The binder covers a patch of a Micrococcales HicA family toxin, part of a type II toxin-antitoxin system, where a helix bearing two adjacent histidines runs through a short loop into a strand bearing a tryptophan. Arginines lie at the margins of this patch. Nothing here is measured: the structures are computed, and the effect of each swap is inferred from the modelled interface.

Target sequence: MVRAVPHRTVIAFLHHRGWWLDRVRGSHEVWRGPDGGRLVLPRHREVSPGVVRQLLRVFPDAPDGWR

Starting nanobody, numbered sequentially along the chain: QVQLQESGGGLVQAGGSLRLSCAASGRTSSLFRMGWFRQAPGTEREFVAAIKVRSGKIYYADSVKGRFTISIDKAKNTVYLQMNSLKPEDTAVYYCAAILRESSDGFLQYWGQGTQVTVSS

Predicted starting complex, target first:
């Protein structure tokens, strides 16, 4: 089972991987990666397990603590 | 607080070259990554190139690999984009961006004002 992860932790991870915040649309952020990837990240204090599961598909080498 | 100032944009014929500069000023001790993005009219802003300040790790968009080179002068907190073999498709406003790391997970993102690059056929 994947766990919720603090939003700040996800943002730091994305920055370390060369991703950037492209824009904010309402209650969510659109993130873009250097190889053309795109992620939508809700602006909550914690990123839900469902969204973390999506992040793990994009980043299979994400921290073990996300699982 | 960081301010970013781009320069070096202009009009150039296809096949030509331009060198963009982006100088960071203000509280620059926390600079983590600097890079370039571009936006053509009617399109979404797209990534071009970036460099991590301390490690020197470099990223390029596939569309510019082999033609563009990013570099940094750490003493001047200035990033450069050497653009060779320019194509009309490279026409866009080029934006500098900087990522600051103020703490272990405290990141801030800043944008420059943009500089126009126009490549005529």
């Amino acid at each position: 089972m994947v766990r919720a992860v603090p939003h700040r932790t996800v943002i730091a991870f994305l920055h370390h991987r060369g991703w950037w915040l492209d824009r904010v649309r309402g209650s969510h952020e659109v993130w873009r990666g250097p190889d053309g990837g795109r992620l939508v990240l809700p602006r909550h204090r914690e990123v839900s397990p469902g969204v973390v599961r999506q992040l793990l598909r994009v980043f299979p080498d994400a921290p073990d603590g996300w699982r | 607080q960081v301010q970013l100032q781009e320069s070096g944009g202009g009009l150039v014929q296809a096949g030509g070259s331009l060198r963009l500069s982006c100088a960071a000023s203000g509280r620059t001790s926390s600079l983590f990554r600097m890079g370039w993005f571009r936006q053509a009219p009617g399109t979404e802003r797209e990534f071009v190139a970036a460099i991590k300040v301390r490690s020197g790790k470099i990223y390029y968009a596939d569309s510019v690999k082999g033609r563009f080179t990013i570099s940094i002068d750490k003493a001047k907190n200035t990033v450069y984009l050497q653009m060779n073999s320019l194509k009309p498709e490279d026409t866009a406003v080029y934006y500098c961006a900087a990522i600051l790391r103020e703490s272990s997970d405290g990141f801030l993102q800043y944008w420059g004002q943009g500089t126009q690059v126009t490549v005529s056929s």

At the outset, binder Phe32, Ile99 and Phe107 lie against the helix around target His15 and His16, while binder Arg33 and Lys52 hydrogen-bond to the backbone near its end. Binder Phe37, Phe47 and Gln109 gather around target Trp20. Binder Glu44 pairs with target Arg32 and Arg38, and binder Asp105 with target Arg8.

## Variant 1: p.Phe107Leu

With leucine at this CDR3 position, predicted affinity falls sharply. The phenylalanine rests on target Ala12, His15 and His16, whereas the variant cannot be placed reliably on the target. Leucine is hydrophobic too, so the breadth of the flat ring probably matters. Phe107 stays.

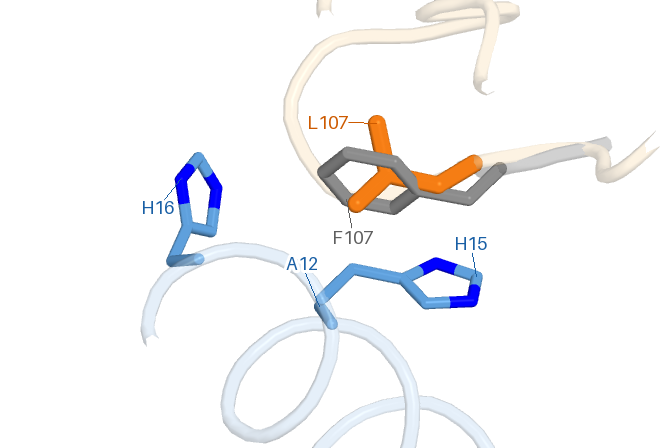
The p.Phe107Leu swap beside target Ala12, His15 and His16, with the old side chain gray, the new one orange and target residues blue. The close-ups each come from a single predicted structure, whose polar contacts are dashed; the text goes by what most predictions agree on, which may be fewer bonds.

## Variant 2: p.Asp105Glu

Lengthening this CDR3 acid gives a variant predicted to bind more tightly. Aspartate reaches only target Arg8, with which it forms a salt bridge. Glutamate lies along Arg8, Thr9 and Ala12 and hydrogen-bonds to Thr9, so the extra methylene appears to engage more of the helix. This becomes the best design so far.

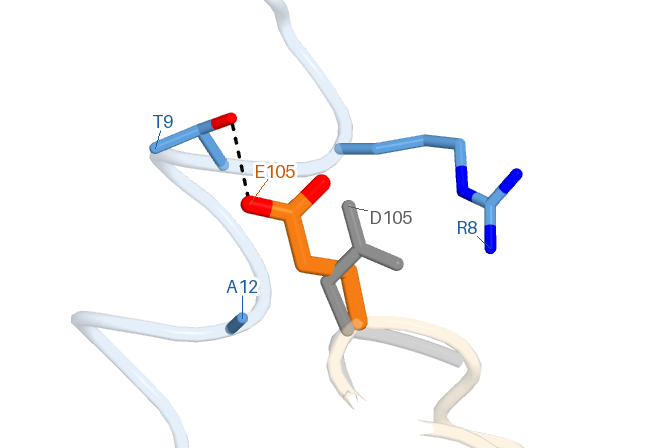
The p.Asp105Glu swap with target Arg8, Thr9 and Ala12.

## Variant 3: p.Arg33Tyr + p.Lys52Val + p.Gly106Glu

This combination ranks far lower and is dropped. Binder Arg33 in CDR1 bonds to the backbone of target His15 and Trp19, and Lys52 in CDR2 to that of His16, while Gly106 in CDR3 has no lasting contact. The variant has no dependable pose. Removing two flexible hydrogen-bond donors is a plausible cause, but the swaps cannot be separated.

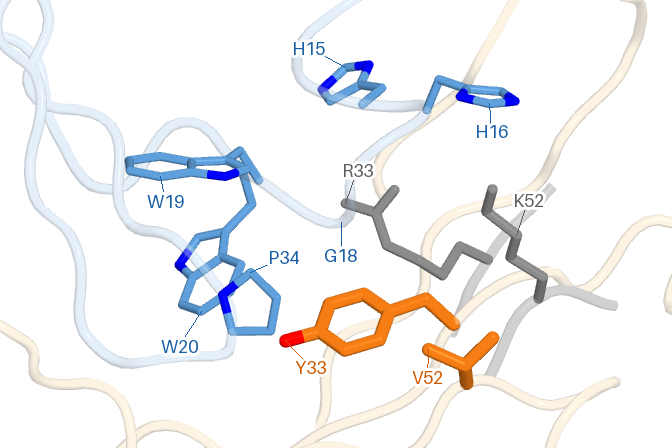
The p.Arg33Tyr + p.Lys52Val swaps near target His15, His16 and Trp19.

## Variant 4: p.Arg33Lys

Although the charge is conserved, this variant is predicted to bind more weakly. Lysine keeps the backbone bonds to target His15 and Trp19 and leans on His15 and Trp20 instead of Gly18. Binder Phe47 meanwhile loses touch with Trp20, which may account for the decline. Arg33 is retained.

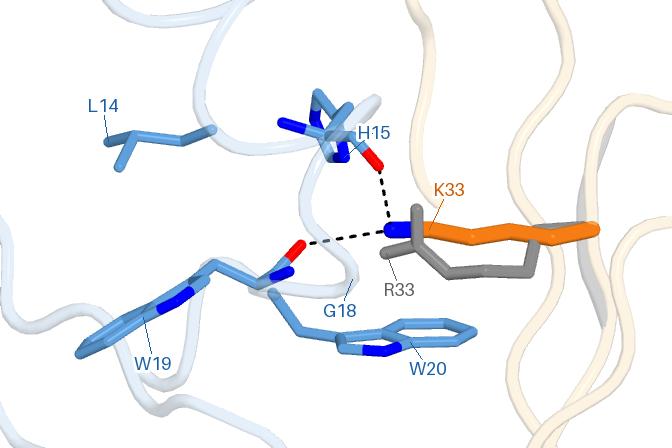
The p.Arg33Lys swap with target His15, Gly18, Trp19 and Trp20.

## Variant 5: p.Phe107Gln

Predicted affinity falls steeply with glutamine, and the swap is rejected. The ring covering target Ala12, His15 and His16 gives way to a flexible amide, and no convincing binding arrangement emerges. A polar chain seems a poor substitute for an aromatic face here.

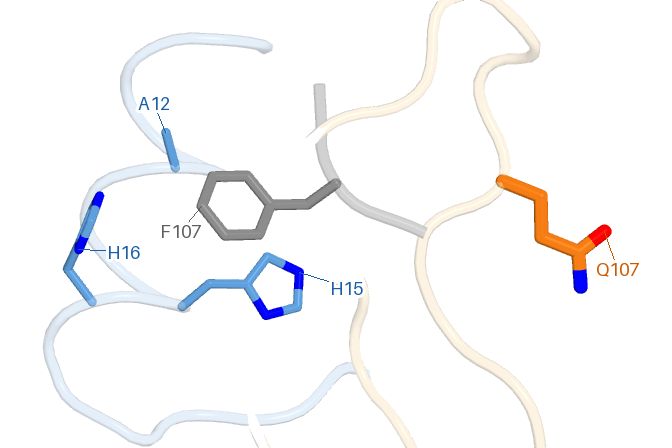
The p.Phe107Gln variant laid onto the earlier design's pose, beside target Ala12, His15 and His16.

## Variant 6: p.Phe32Tyr + p.Phe107Leu

The pair ranks far lower than the best design so far and is discarded. Both original rings, in CDR1 and CDR3, touch target His15 and His16; the variant's placement is too uncertain to assign contacts. Leu107 is already costly alone in the starting design, so little can be concluded about Tyr32.

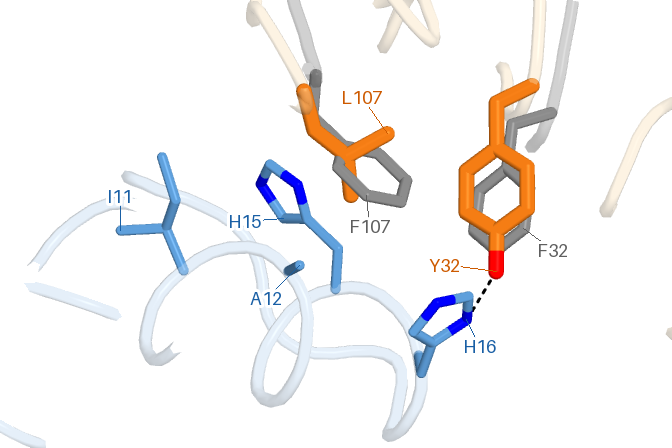
The p.Phe32Tyr + p.Phe107Leu swaps with target Ile11, Ala12, His15 and His16.

## Variant 7: p.Gly35Val + p.Tyr59Lys + p.Gln109Phe

Much weaker binding is predicted, and none of these swaps is kept. Binder Gly35 has no stable contact, Tyr59 rests on target Pro34, and Gln109 hydrogen-bonds to the backbone of target Leu21. A phenylalanine side chain cannot make that bond, and valine adds bulk, but without a reliable pose the cause stays open.

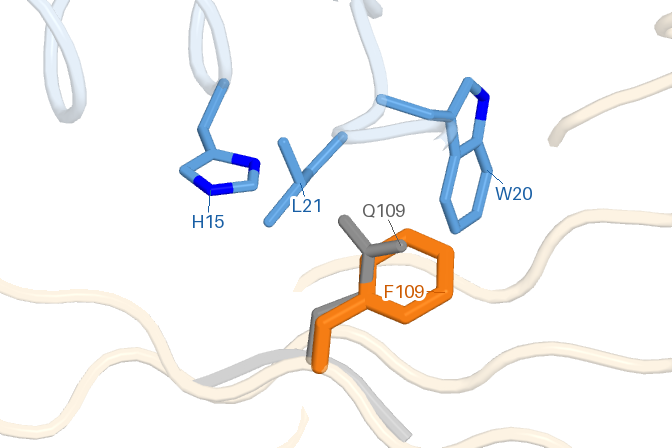
The p.Gln109Phe swap, laid onto the earlier design's pose, with target His15, Trp20 and Leu21.

## Variant 8: p.Phe32His + p.Ile99Val

Together these swaps lower predicted affinity greatly, and the variant is set aside. Binder His32 fails to hold the phenylalanine's contacts with target His15 and His16. Val99 in CDR3 keeps His15 and adds Trp20, so the lost packing at position 32 is the likelier cause.

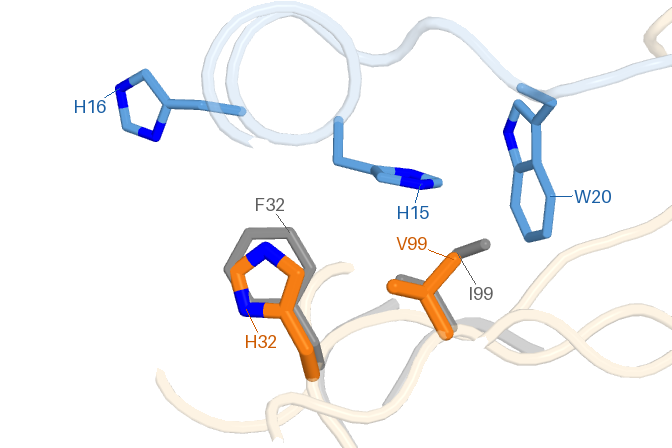
The p.Phe32His + p.Ile99Val swaps with target His15, His16 and Trp20.

## Variant 9: p.Ile99Val + p.Arg101Gln

This pair ranks higher, and both swaps are carried forward. Valine again touches target Trp20 as well as His15, linking strand and helix, while binder position 101 only grazes His16 before and after. The added packing may help, as may removing a positive charge near an arginine-rich target, but neither is tested alone.

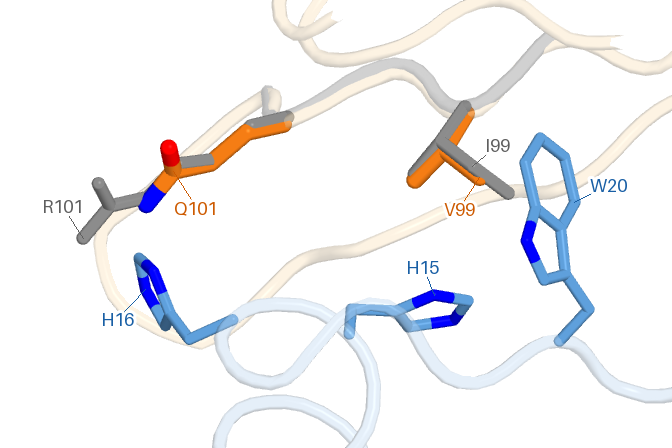
The p.Ile99Val + p.Arg101Gln swaps with target His15, His16 and Trp20.

## Variant 10: p.Arg33Phe + p.Lys52Ser + p.Glu105Lys

The variant is predicted to bind far more weakly and goes no further. It replaces both long donors to the target backbone and puts a positive charge where binder Glu105 pairs with target Arg8 and bonds to Thr9. Lost bonds and repulsion could both contribute, though no trustworthy pose is available to show it.

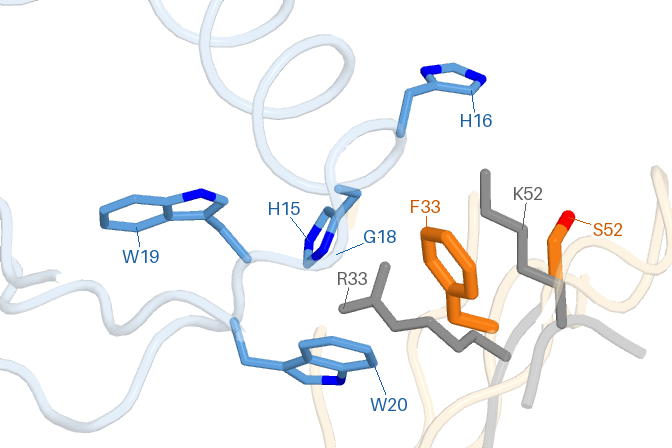
The p.Arg33Phe + p.Lys52Ser swaps near target His15, His16 and Trp19.

## Variant 11: p.Phe32Asn + p.Ser104Asp

Predicted affinity falls, so the best design so far stands. Binder Asn32 gives up the ring's contact with target His16, and Asp104 in CDR3 merely brushes Ala12 and His16. Binder Arg33 gains contacts with His15, apparently too little to compensate.

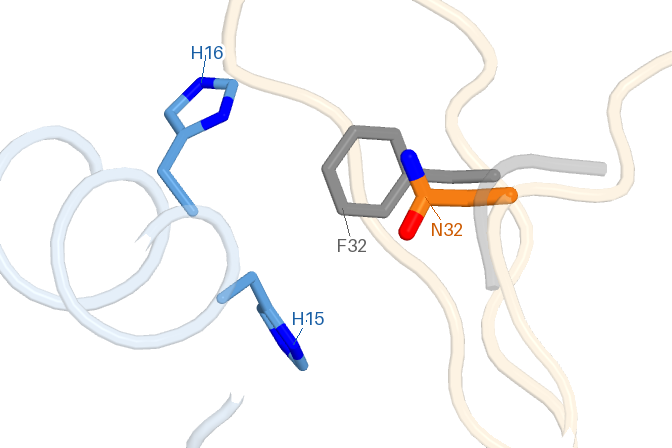
The p.Phe32Asn swap with target His15 and His16.

## Variant 12: p.Phe107Ser

Serine ranks far lower and is not adopted. It touches target Ile11, Ala12 and His15 and hydrogen-bonds to His15, but loses the ring's contact with His16. Binder Phe47 and Ala50 also part from target Trp20, and binder Arg45 loses its backbone bond to target Asp22. The ring may therefore help seat the whole nanobody.

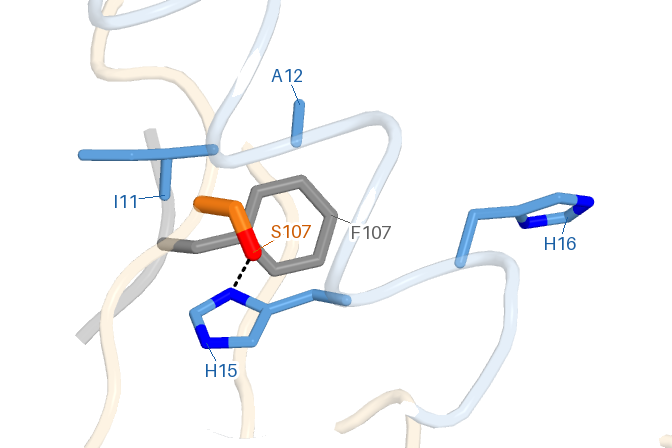
The p.Phe107Ser swap with target Ile11, Ala12, His15 and His16.

## Variant 13: p.Arg33Thr + p.Tyr59Thr + p.Ser104Asn

Predicted affinity rises, and all three swaps enter the best design so far. Binder Thr33 loses all of the arginine's steady contacts, Thr59 still meets target Pro34, and Asn104 only skims Ala12, as serine does. Binder Gln109 gains target His15 while Ala50 loses Trp20. These contacts do not explain the improvement.

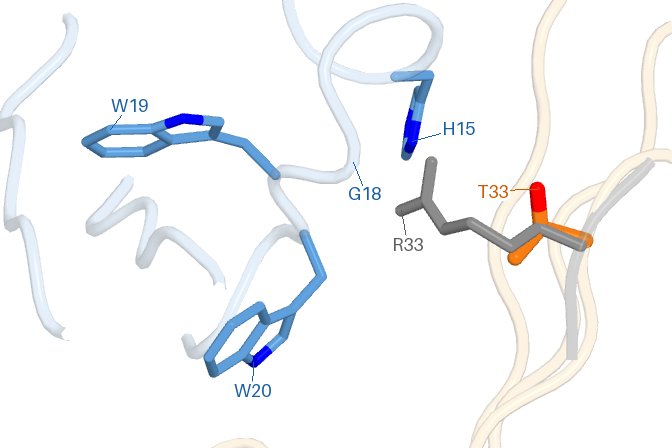
The p.Arg33Thr swap with target His15, Gly18, Trp19 and Trp20.

## Variant 14: p.Phe32Leu

With leucine here, the nanobody is predicted to bind much more weakly, and Phe32 stays. The contact with target His16 disappears, along with binder Lys52's bond to the His16 backbone and binder Glu105's packing against Ala12. The ring seems to steady other contacts along the helix.

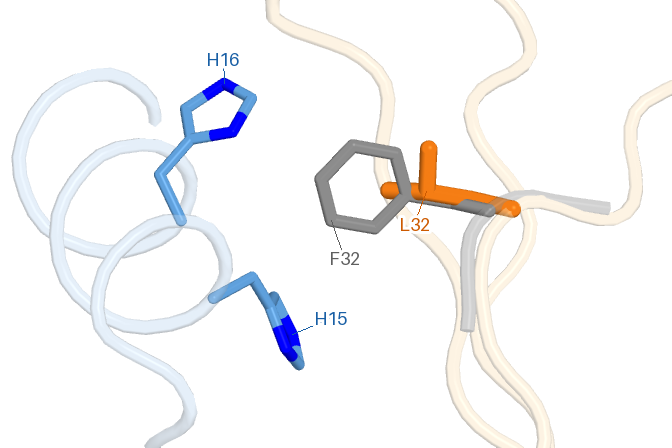
The p.Phe32Leu swap with target His15 and His16.

## Variant 15: p.Thr33Lys

This variant is predicted to bind more tightly and becomes the best design so far. Where threonine has no steady contact, lysine bonds to the backbone of target His15 and Trp19 and to the His15 side chain, and lies against His15 and Trp20. Binder Ala50 regains Trp20.

An ammonium group on a long chain suits the free carbonyls at a helix end. Yet lysine ranks below arginine in variant 4: both the residue replaced and the surrounding sequence differ, so the result does not establish lysine as best in every setting.

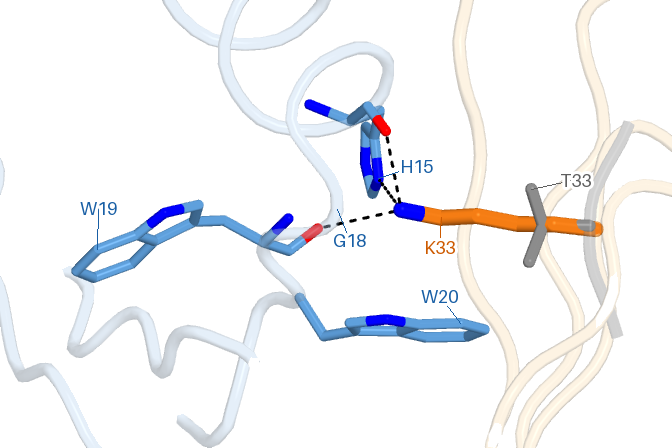
The p.Thr33Lys swap with target His15, Gly18, Trp19 and Trp20.

## Variant 16: p.Met34Arg + p.Gly35Tyr + p.Phe107Tyr

A large fall in predicted affinity rules this set out. Binder Tyr107 preserves the ring's contacts and adds a hydrogen bond to target His16. In CDR1, Arg34 loses a faint contact with target Trp20, while Tyr35 presses against that residue. Binder Lys33 loses its hold on His15, suggesting that nearby bulk displaces it.

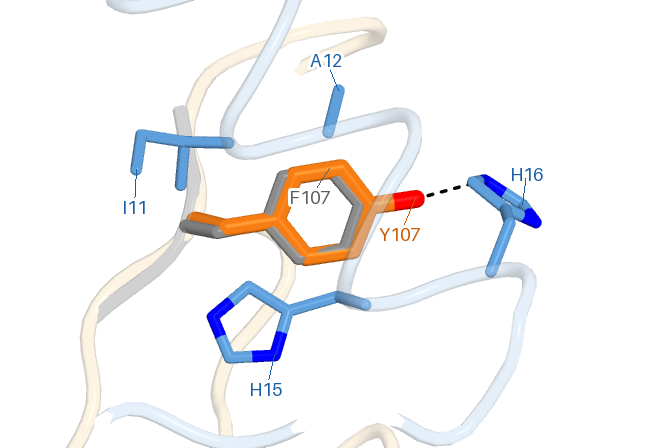
The p.Phe107Tyr swap with target Ile11, Ala12, His15 and His16.

## Variant 17: p.Phe32Leu

Repeated with Lys33 present, this swap again ranks lower, though less severely, and is not kept. Leucine holds neither target His15 nor His16. The same Lys52 and Glu105 contacts vanish, as does Lys33's bond to the His15 side chain, again pointing to a supporting role for the ring.

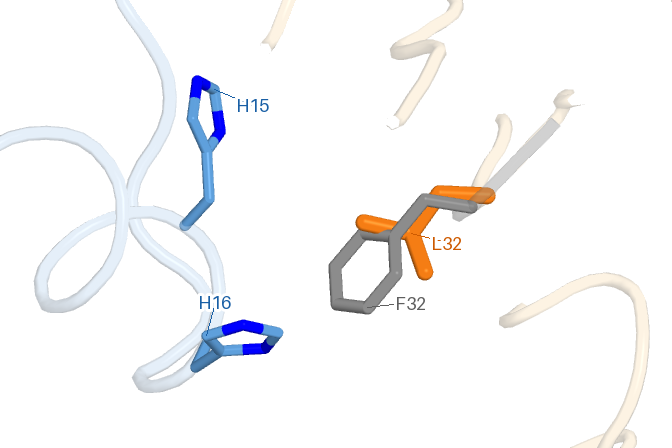
The p.Phe32Leu swap beside target His15 and His16.

## Variant 18: p.Gly35Tyr

On its own, this swap gives a nanobody predicted to bind far more weakly, and glycine remains. Glycine scarcely reaches target Trp20, whereas tyrosine lies against it and bonds to the Gly18 backbone. Binder Lys33, however, loses His15 just as in variant 16. The new contacts appear to cost more valuable ones, and Tyr35 could explain that earlier fall without implicating Tyr107.

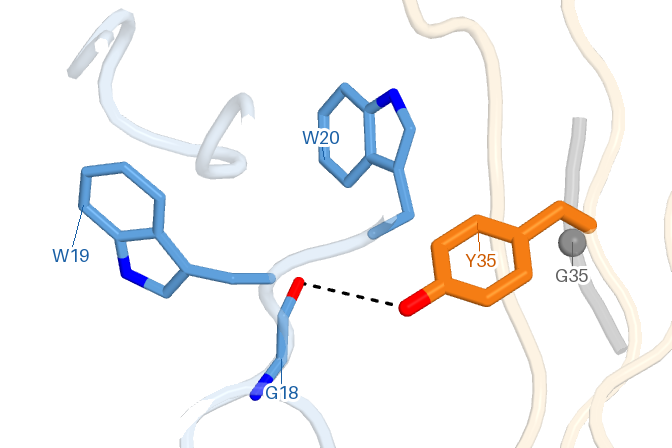
The p.Gly35Tyr swap with target Gly18, Trp19 and Trp20.

## The resulting design

The best design overall is variant 15, which ranks far higher than the start and has a confidently predicted interface. It carries p.Arg33Lys + p.Tyr59Thr + p.Ile99Val + p.Arg101Gln + p.Ser104Asn + p.Asp105Glu.

Final sequence: QVQLQESGGGLVQAGGSLRLSCAASGRTSSLFKMGWFRQAPGTEREFVAAIKVRSGKITYADSVKGRFTISIDKAKNTVYLQMNSLKPEDTAVYYCAAVLQESNEGFLQYWGQGTQVTVSS

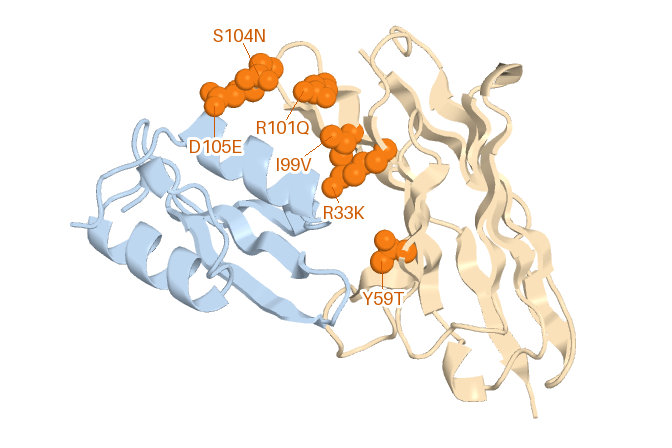
The final complex, with the target pale blue, the binder pale orange and side chains that differ from the start as orange spheres.

## What this target wants

The predictions favor phenylalanines at binder positions 32 and 107, covering target His15 and His16. In the final setting they favor a long donor, Lys33, at the end of the helix, alongside Lys52, and an acid at 105 long enough to reach both target Arg8 and Thr9.

Target Trp20 is enclosed by hydrophobic binder residues Phe37, Phe47, Ala50, Ala97 and Val99. Around them, binder Glu44 pairs with target Arg32 and Arg38, binder Arg45 with target Asp22, and binder Gln109 bonds to the target Leu21 backbone, though no variant isolates these contributions.

The predictions disfavor smaller or non-aromatic replacements for either helix-facing phenylalanine, and bulk at position 35, even when the new side chain makes a hydrogen bond of its own.